# A nanobody interface with molybdenum cofactor guanylyltransferase

The starting design was a nanobody set against helices and adjoining loops of molybdenum cofactor guanylyltransferase from Alcaligenaceae. All structures and binding outcomes here were computed, and none was backed by experiment.

Target sequence: MLAGLSTPLPSLAAVILAGGLGRRMGYQQKGLLSLNQRPLIEHILDKISPYTEHIMISANAAHEQYQAFGYPVVADLAPYQQRGPLAGIYSGITQLAEDIELIQILPCDSPYLPNNLAWLFYQYLESHPDKDLVVAATDDKVHPVIMQCRRRILQPLKTYLDDPAKQNRVMGFIRSCDYGTIQFSNHQQFTNINEPSLLAGYQV

Starting nanobody: QVQLVESGGGLVRTGGSLRLSCAASGSTSNIRYIKWYRQAPGLQREWIATIRRDGKVAYASSVEGRFTGSRENEETVYLYLNNLEPEDTAVYYCEVRLYGSSEDYWGQGTQVTVSS

Modelled complex:
């Protein structure tokens, strides 16, 4: 693993995706369930907060509970409600200050992500100005919602969301972009926490 | 490792104001944020404000516009309670979480009582 710097990265923001996972968990807010006595979203905040203070939480329910972590909470903009994670990405980026140039996208349910992930993505994009975004990959798959993108994707993303022929999958949008990948060797760091019983098993 | 002391509570009439303080001591260098909660008798504890290390504050809708949080330094925050109503009567607590820690640190609380 390349060691990243734990210092703020200029013009970087983050959008943490906390919406859209409630149905499988009985409409529970997955980001608020505890792993090792800490809410899942707090694990994600620990991964990103060393690199930026500009953090946006994308959530469509439990607004005040997410606000209690101290960061702005944005719901999906009305035309794009129920359009999956792309709606949250779009809506989050539109609320960021104009001097933000790079945006780290993170799910709330991958608490084991490498500590230097945002730094690796930042360095990749700094050295590849032609790329619109970079996405994480492991031997077994690509992880589309774990990506860092340039603000310039905002208009193409809007066009994608406005097109009724396009599917809601994040990878579909990524394939329409000029994107790179960063391969990670430890796929277990990218494990999603998908079931309440797994979360309960970590409590004492 | 972290001890918290709230102060500034008291009895005040409807429409009045109070300033609460929360002072942290001990191993405070890695404090993520300081939160304010309140608990009225028979009710669950309610989050009211979170004060980040950089001084930005998030508020619950029940107090937004009336309460103002501020940070004096890394260990001390204030909560200004304005235009108080009888429904604001509660014990007010601060809570601290450290980066990377599962441990919550709570103060003993300070009573705020709003009379009509």
């Amino acid at each position: 693993m390349l060691a990243g710097l734990s210092t703020p990265l200029p013009s970087l923001a983050a959008v943490i995706l906390a919406g859209g996972l409630g149905r499988r968990m009985g409409y529970q807010q997955k980001g608020l369930l505890s792993l090792n006595q800490r809410p899942l979203i707090e694990h994600i905040l620990d991964k990103i907060s060393p690199y930026t203070e500009h953090i946006m939480i994308s959530a469509n329910a439990a607004h005040e509970q997410y606000q209690a972590f101290g960061y702005p909470v944005v719901a999906d903009l009305a035309p794009y409600q129920q359009r999956g994670p792309l709606a949250g990405i779009y809506s989050g980026i539109t609320q960021l200050a104009e001097d933000i140039e790079l945006i780290q996208i993170l799910p709330c349910d991958s608490p084991y992500l490498p500590n230097n992930l945002a730094w690796l993505f930042y360095q990749y994009l700094e050295s590849h100005p032609d790329k619109d975004l970079v996405v994480a990959a492991t031997d077994d798959k690509v992880h589309p919602v774990i990506m860092q993108c340039r603000r310039r994707i905002l208009q193409p993303l809007k066009t994608y969301l406005d097109d009724p022929a396009k599917q809601n999958r994040v990878m579909g949008f990524i394939r329409s972009c000029d994107y790179g990948t960063i391969q990670f060797s430890n796929h277990q760091q990218f494990t999603n926490i998908n079931e309440p019983s797994l979360l309960a098993g970590y409590q004492v | 490792q972290v001890q918290l002391v709230e102060s500034g509570g008291g009895l005040v009439r409807t429409g009045g104001s109070l300033r609460l303080s929360c002072a942290a001591s001990g191993s405070t260098s890695n404090i993520r944020y300081i939160k304010w909660y309140r608990q009225a008798p028979g009710l669950q504890r309610e989050w009211i404000a979170t004060i980040r290390r950089d001084g930005k504050v998030a508020y619950a809708s029940s107090v937004e516009g009336r309460f103002t949080g501020s940070r004096e330094n890394e260990e001390t925050v204030y909560l200004y309670l304005n235009n108080l109503e009888p429904e604001d009567t509660a014990v007010y607590y601060c809570e601290v979480r450290l980066y990377g820690s599962s441990e919550d640190y709570w103060g003993q609380g300070t009573q705020v009582t709003v009379s009509s």

Residues were numbered sequentially along each chain, without an antibody numbering scheme. The binder's CDR1 and CDR3 loops faced a charged patch containing target Arg38, Glu42 and Asp46. CDR2 and nearby framework residues lay along the target's stretch from Glu64 to Tyr71.

## CDR3 beside the charged patch

Swapping Tyr99 to Phe and Ser101 to Gly in CDR3 left computed binding about level. Either ring only grazed target Asp46 and Ser49. Position 101 hydrogen-bonded to target Arg38 through its backbone, which glycine could also supply. Neither swap was kept.

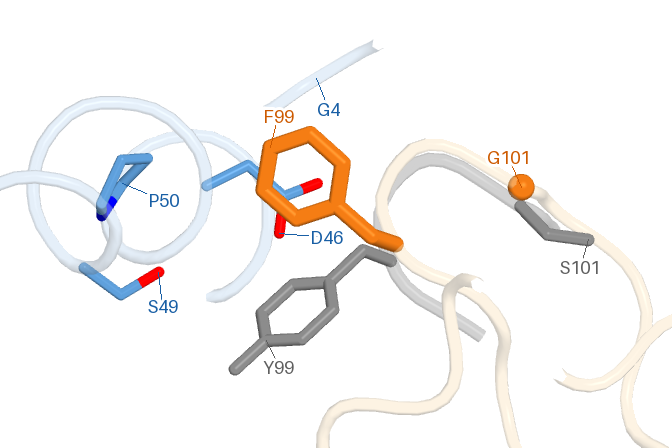
Tyr99 to Phe and Ser101 to Gly near target Asp46 and Ser49, with old side chains gray, new ones orange and target residues blue. The close-ups each come from a single predicted structure, whose polar contacts are dashed; a bond that most other predictions lack is treated as absent in the text.

Ser102 to Asp made the nanobody less likely to bind, by the model. Serine had rested against target Gln37 and Arg38, whereas aspartate touched only Arg38. Despite the opposite charges, no salt bridge appeared, so the carboxylate may have shed water for little return. Serine stayed.

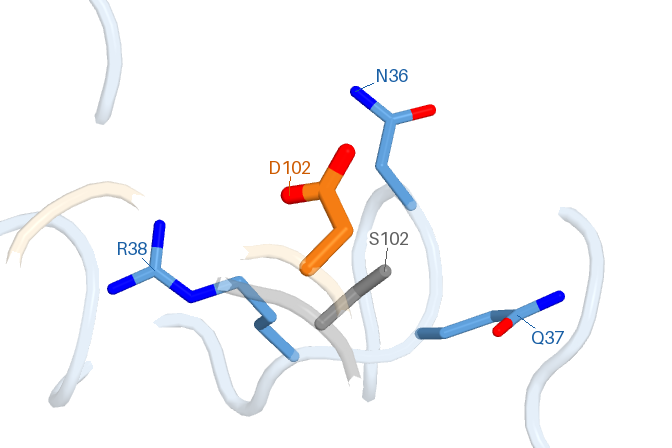
Ser102 to Asp beside target Asn36, Gln37 and Arg38.

With Ser101 to Thr, computed binding hardly moved. The branched threonine lost the backbone hydrogen bond to target Arg38, suggesting that this bond was dispensable. The starting design remained the best so far.

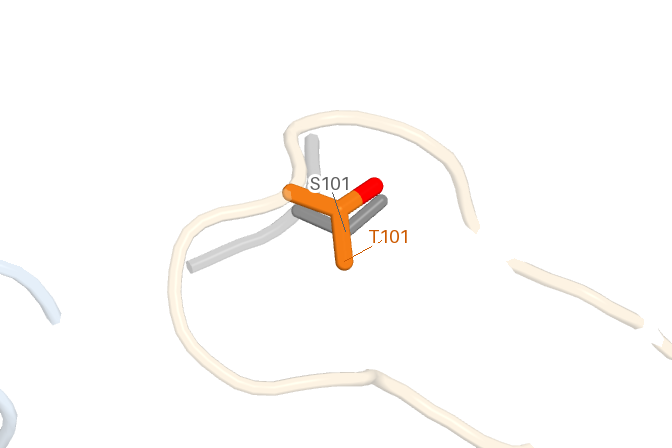
Ser101 to Thr, with no target residue near enough to draw.

## CDR2 against the target backbone

Thr50 to Ile, in CDR2, sent computed binding sharply down. Threonine had nestled against target Ala68 and Gly70, hydrogen-bonding to the Ala68 backbone. Isoleucine, bulkier and without a hydroxyl, probably suited this close polar contact poorly, although the complex could not be placed reliably enough to check. The swap was dropped.

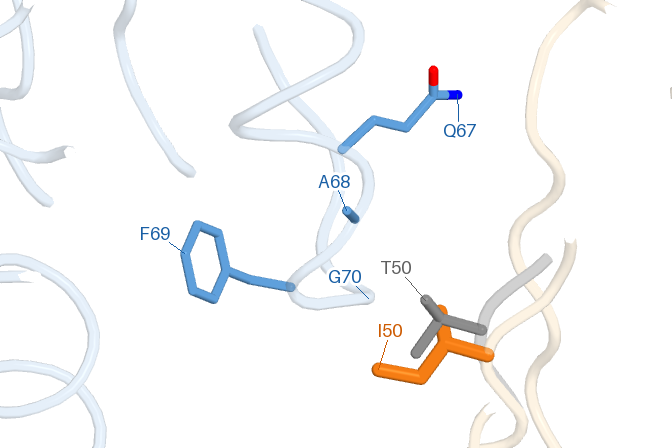
Thr50 to Ile with target Gln67, Ala68, Phe69 and Gly70.

## CDR3 at target Asp46

The design carrying Gly100 to Lys was more likely to bind, by the model. Glycine had only skimmed the surface, but lysine lay against target Asp46, plausibly helped by its positive charge. The binder's neighboring Tyr99 also settled against target Leu2 and Asp46, hydrogen-bonding to the latter's backbone. This became the best design so far.

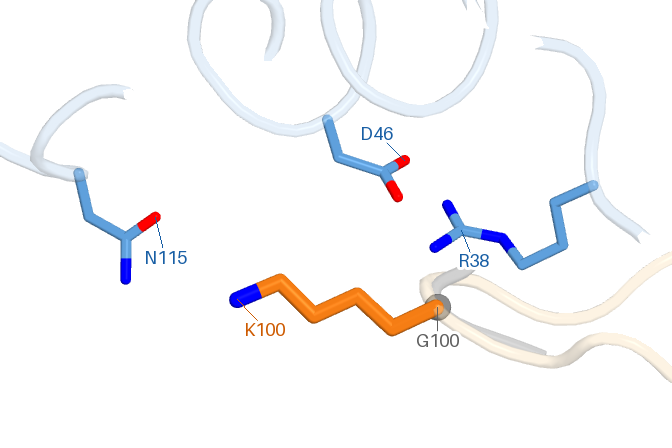
Gly100 to Lys near target Arg38 and Asp46.

Combining Lys100 to Arg, Ser102 to Gly and Asp104 to Tyr lowered computed binding. Arginine preserved the charge but scarcely reached target Asp46, glycine let go of target Gln37, and the binder's Tyr99 lost its new contacts. Position 104 made no lasting contact in either form. No single swap could be blamed, and all were discarded.

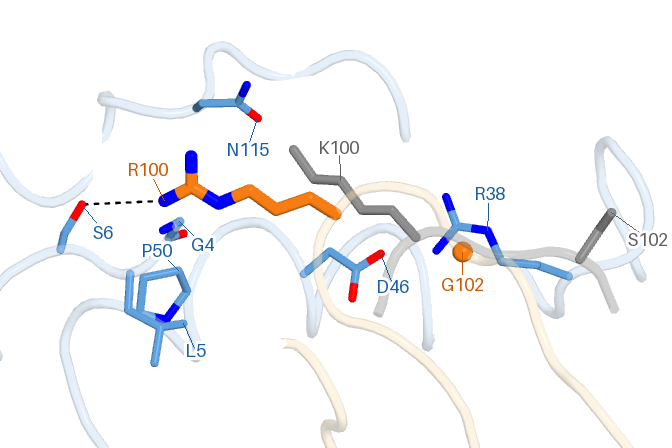
Lys100 to Arg and Ser102 to Gly near target Arg38, Asp46 and Pro50.

Tyr59 to Arg in CDR2, together with Lys100 to Tyr, made little difference to computed binding. Position 59 stayed at the fringe of target Gln67. Tyr100 met target Leu2 and hydrogen-bonded with target Asp46, while the binder's Tyr99 lost its hold on that aspartate. One tyrosine seemed to have taken over the other's job. The Lys100 design was retained.

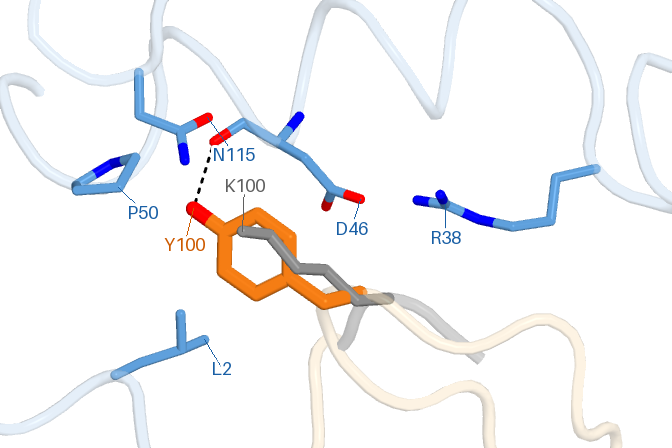
Lys100 to Tyr near target Leu2, Arg38 and Asp46.

## CDR2 along the loop at target Gly70

Ala58 to Gln raised computed binding. The short alanine had reached only target Gly70. Glutamine extended along target Gly70, Tyr71 and Pro72 and hydrogen-bonded to target Gln67, so its length and polar tip probably both helped. Gln58 joined Lys100 in the best design so far.

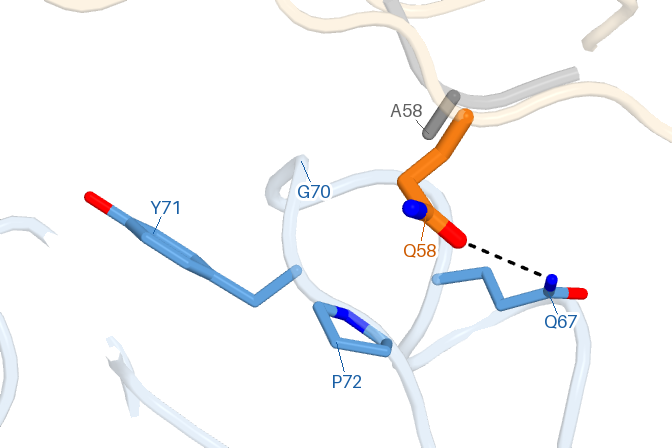
Ala58 to Gln with target Gln67, Gly70, Tyr71 and Pro72.

## CDR1 and CDR3 across the target helices

After Leu98 to Phe in CDR3, the nanobody was about as likely to bind, by the model. Neither side chain held a contact with the target, so the larger ring apparently had nothing to grip. Leucine remained.

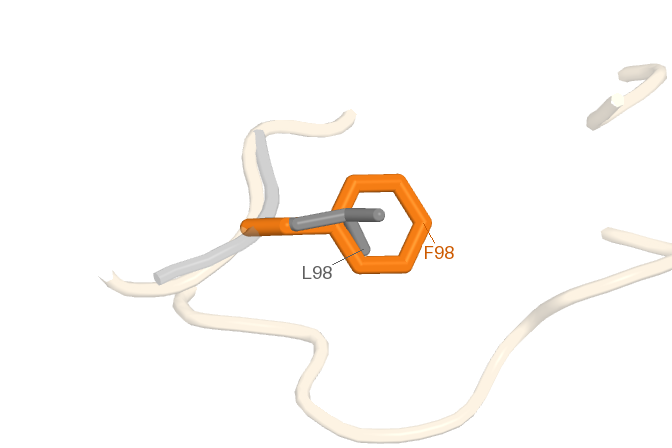
Leu98 to Phe, with no target residue within drawing range.

Lys35 to Val in CDR1 left computed binding essentially unchanged. Lysine had hydrogen-bonded to the backbone of target Ala68, which the short, nonpolar valine merely brushed. That bond appeared to contribute little, and the swap was not adopted here.

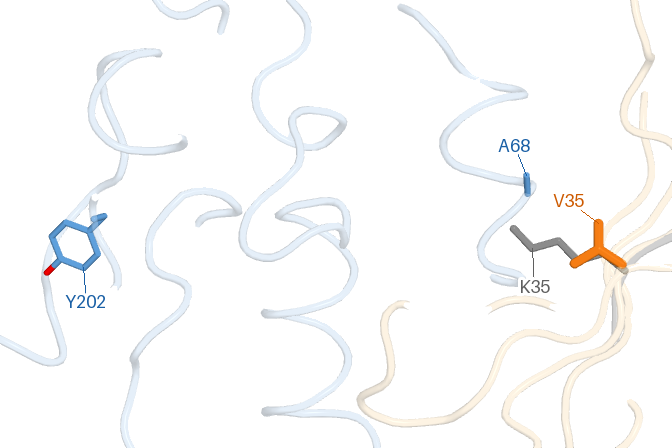
Lys35 to Val near target Ala68 and Tyr202.

Arg97 to Met in CDR3 brought computed binding down. Arginine had formed a salt bridge with target Glu42, which neutral methionine could not replace. The swap also removed a positive charge from beside target Arg38, but that relief seemingly counted for less than the lost bridge. Arginine was kept.

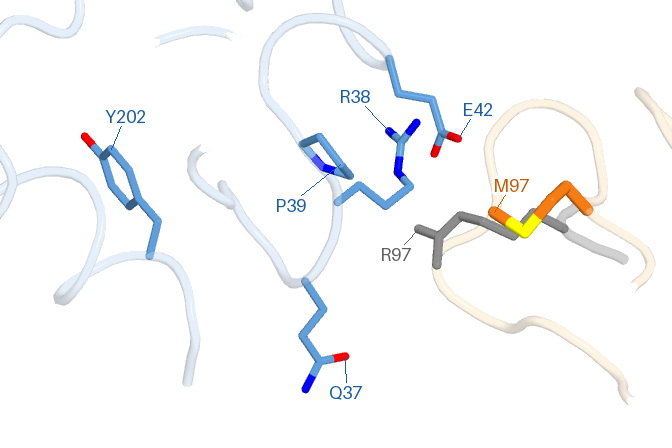
Arg97 to Met near target Arg38 and Glu42.

Ser102 to Gly, now on its own, gave a design less likely to bind, by the model. In the best design so far, serine both touched and hydrogen-bonded to target Gln37. Glycine did neither, and the binder's Lys100 slipped off target Asp46. As with aspartate, losing target Gln37 was a plausible cause, and the swap was set aside.

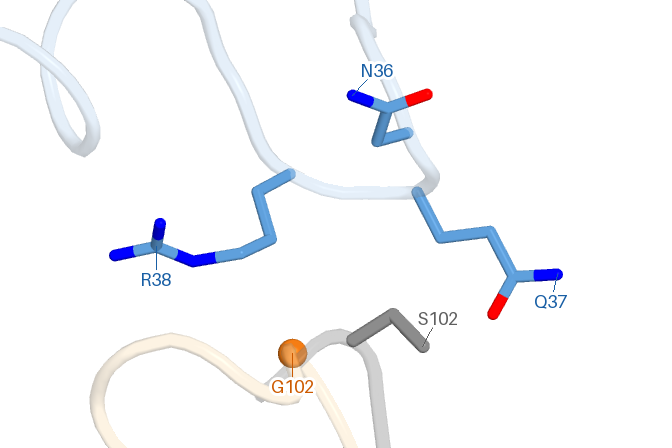
Ser102 to Gly beside target Asn36, Gln37 and Arg38.

When Asn30 to Met in CDR1 accompanied Arg97 to Asn and Tyr99 to Phe, computed binding fell. Position 30 stayed off the target, and the ring at 99 moved from target Ala3 to Leu2. Asparagine lost the salt bridge to target Glu42, the likeliest cause given the Met97 result, though this design did not isolate it. None of these swaps was carried forward here.

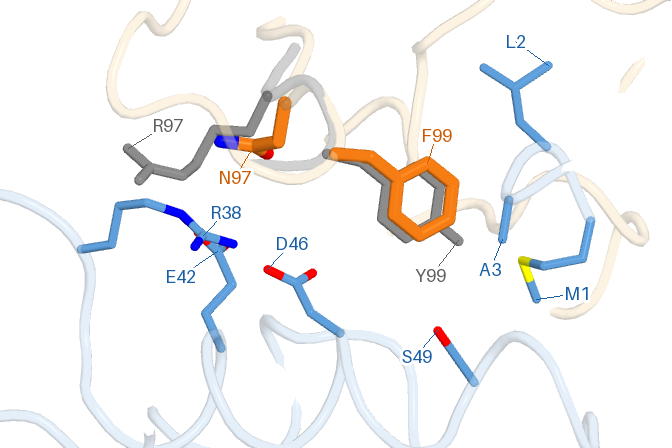
Arg97 to Asn and Tyr99 to Phe near target Leu2, Ala3 and Glu42.

Pairing Tyr33 to Ile in CDR1 with Ser102 to Gly held computed binding roughly steady. Isoleucine lay against target Phe69, as tyrosine had, while glycine again lost target Gln37. Since Gly102 alone had been harmful, Ile33 may have offset it. The best design so far did not change.

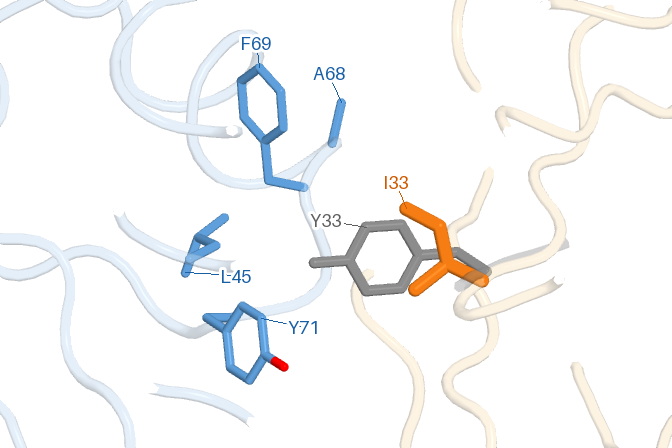
Tyr33 to Ile near target Leu45, Phe69 and Tyr71.

Tyr33 to Ile with Ile34 to Met made binding more likely, by the model. Ile33 again met target Phe69, a reasonable hydrophobic pairing, and the binder's Tyr99 regained its fit against target Asp46. Position 34 had no stable target contact before or after. The previous design pointed toward Ile33 as a contributor, but an indirect effect of Met34 remained possible. Both were kept.

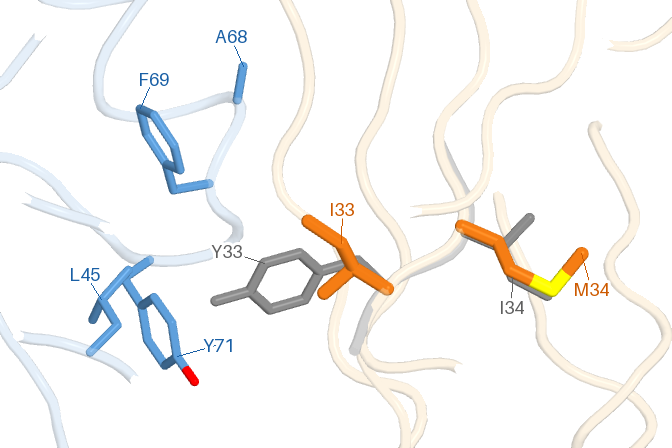
Tyr33 to Ile and Ile34 to Met near target Leu45, Ala68 and Phe69.

With Lys35 to Val, Lys56 to Val in CDR2 and Tyr99 to Phe, computed binding went up. The swapped residues' contacts did not explain this: Val35 drew back from target Ala68, position 56 remained off the interface, and Phe99 gave up tyrosine's hold on target Leu2 and Asp46. Elsewhere, the binder's Arg32 traded its salt bridge with target Asp46 for a hydrogen bond to the backbone of target Phe69. Both it and the binder's Arg97 no longer crowded target Arg38, perhaps easing repulsion. The swaps were kept as a group.

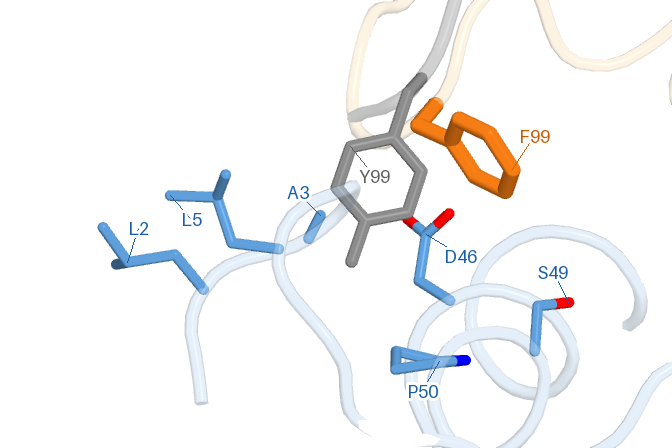
Tyr99 to Phe near target Leu2, Asp46 and Ser49.

## The interface as a whole

That design was the best overall and, by the model, far more likely to bind than the start. It carried Ile33, Met34, Val35, Val56, Gln58, Phe99 and Lys100, and its interface was predicted with confidence.

Final nanobody: QVQLVESGGGLVRTGGSLRLSCAASGSTSNIRIMVWYRQAPGLQREWIATIRRDGVVQYASSVEGRFTGSRENEETVYLYLNNLEPEDTAVYYCEVRLFKSSEDYWGQGTQVTVSS

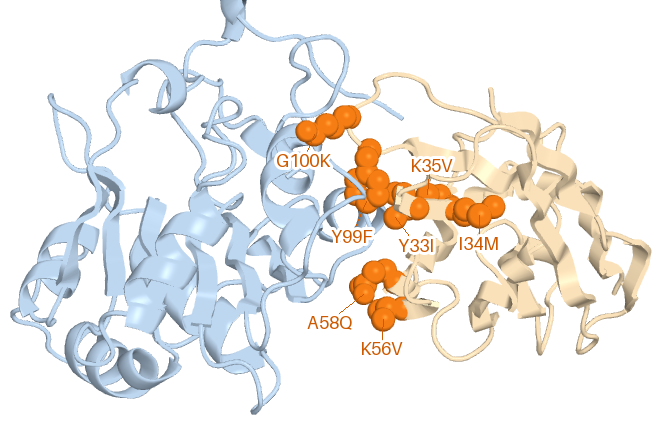
The final complex, with the target pale blue, the binder pale orange and side chains differing from the start as orange spheres.

At the charged patch, the predictions favored arginine at binder position 97 to pair with target Glu42, lysine at 100 against target Asp46, and serine at 102 beside target Gln37. Along the neighboring helix and loop, they favored a small hydroxyl-bearing threonine at 50 for the backbone of target Ala68, a long polar glutamine at 58 reaching target Gln67 and Pro72, and probably a compact hydrophobic residue at 33 against target Phe69. The binder's Trp47, Arg52 and Ser61 also supported this surface, though they were never varied.

Binder positions 35, 98, 99 and 101 tolerated the swaps tried. The predictions argued against removing the charge at 97, placing aspartate or glycine at 102 and, most strongly, replacing the threonine at 50 with bulkier, nonpolar isoleucine.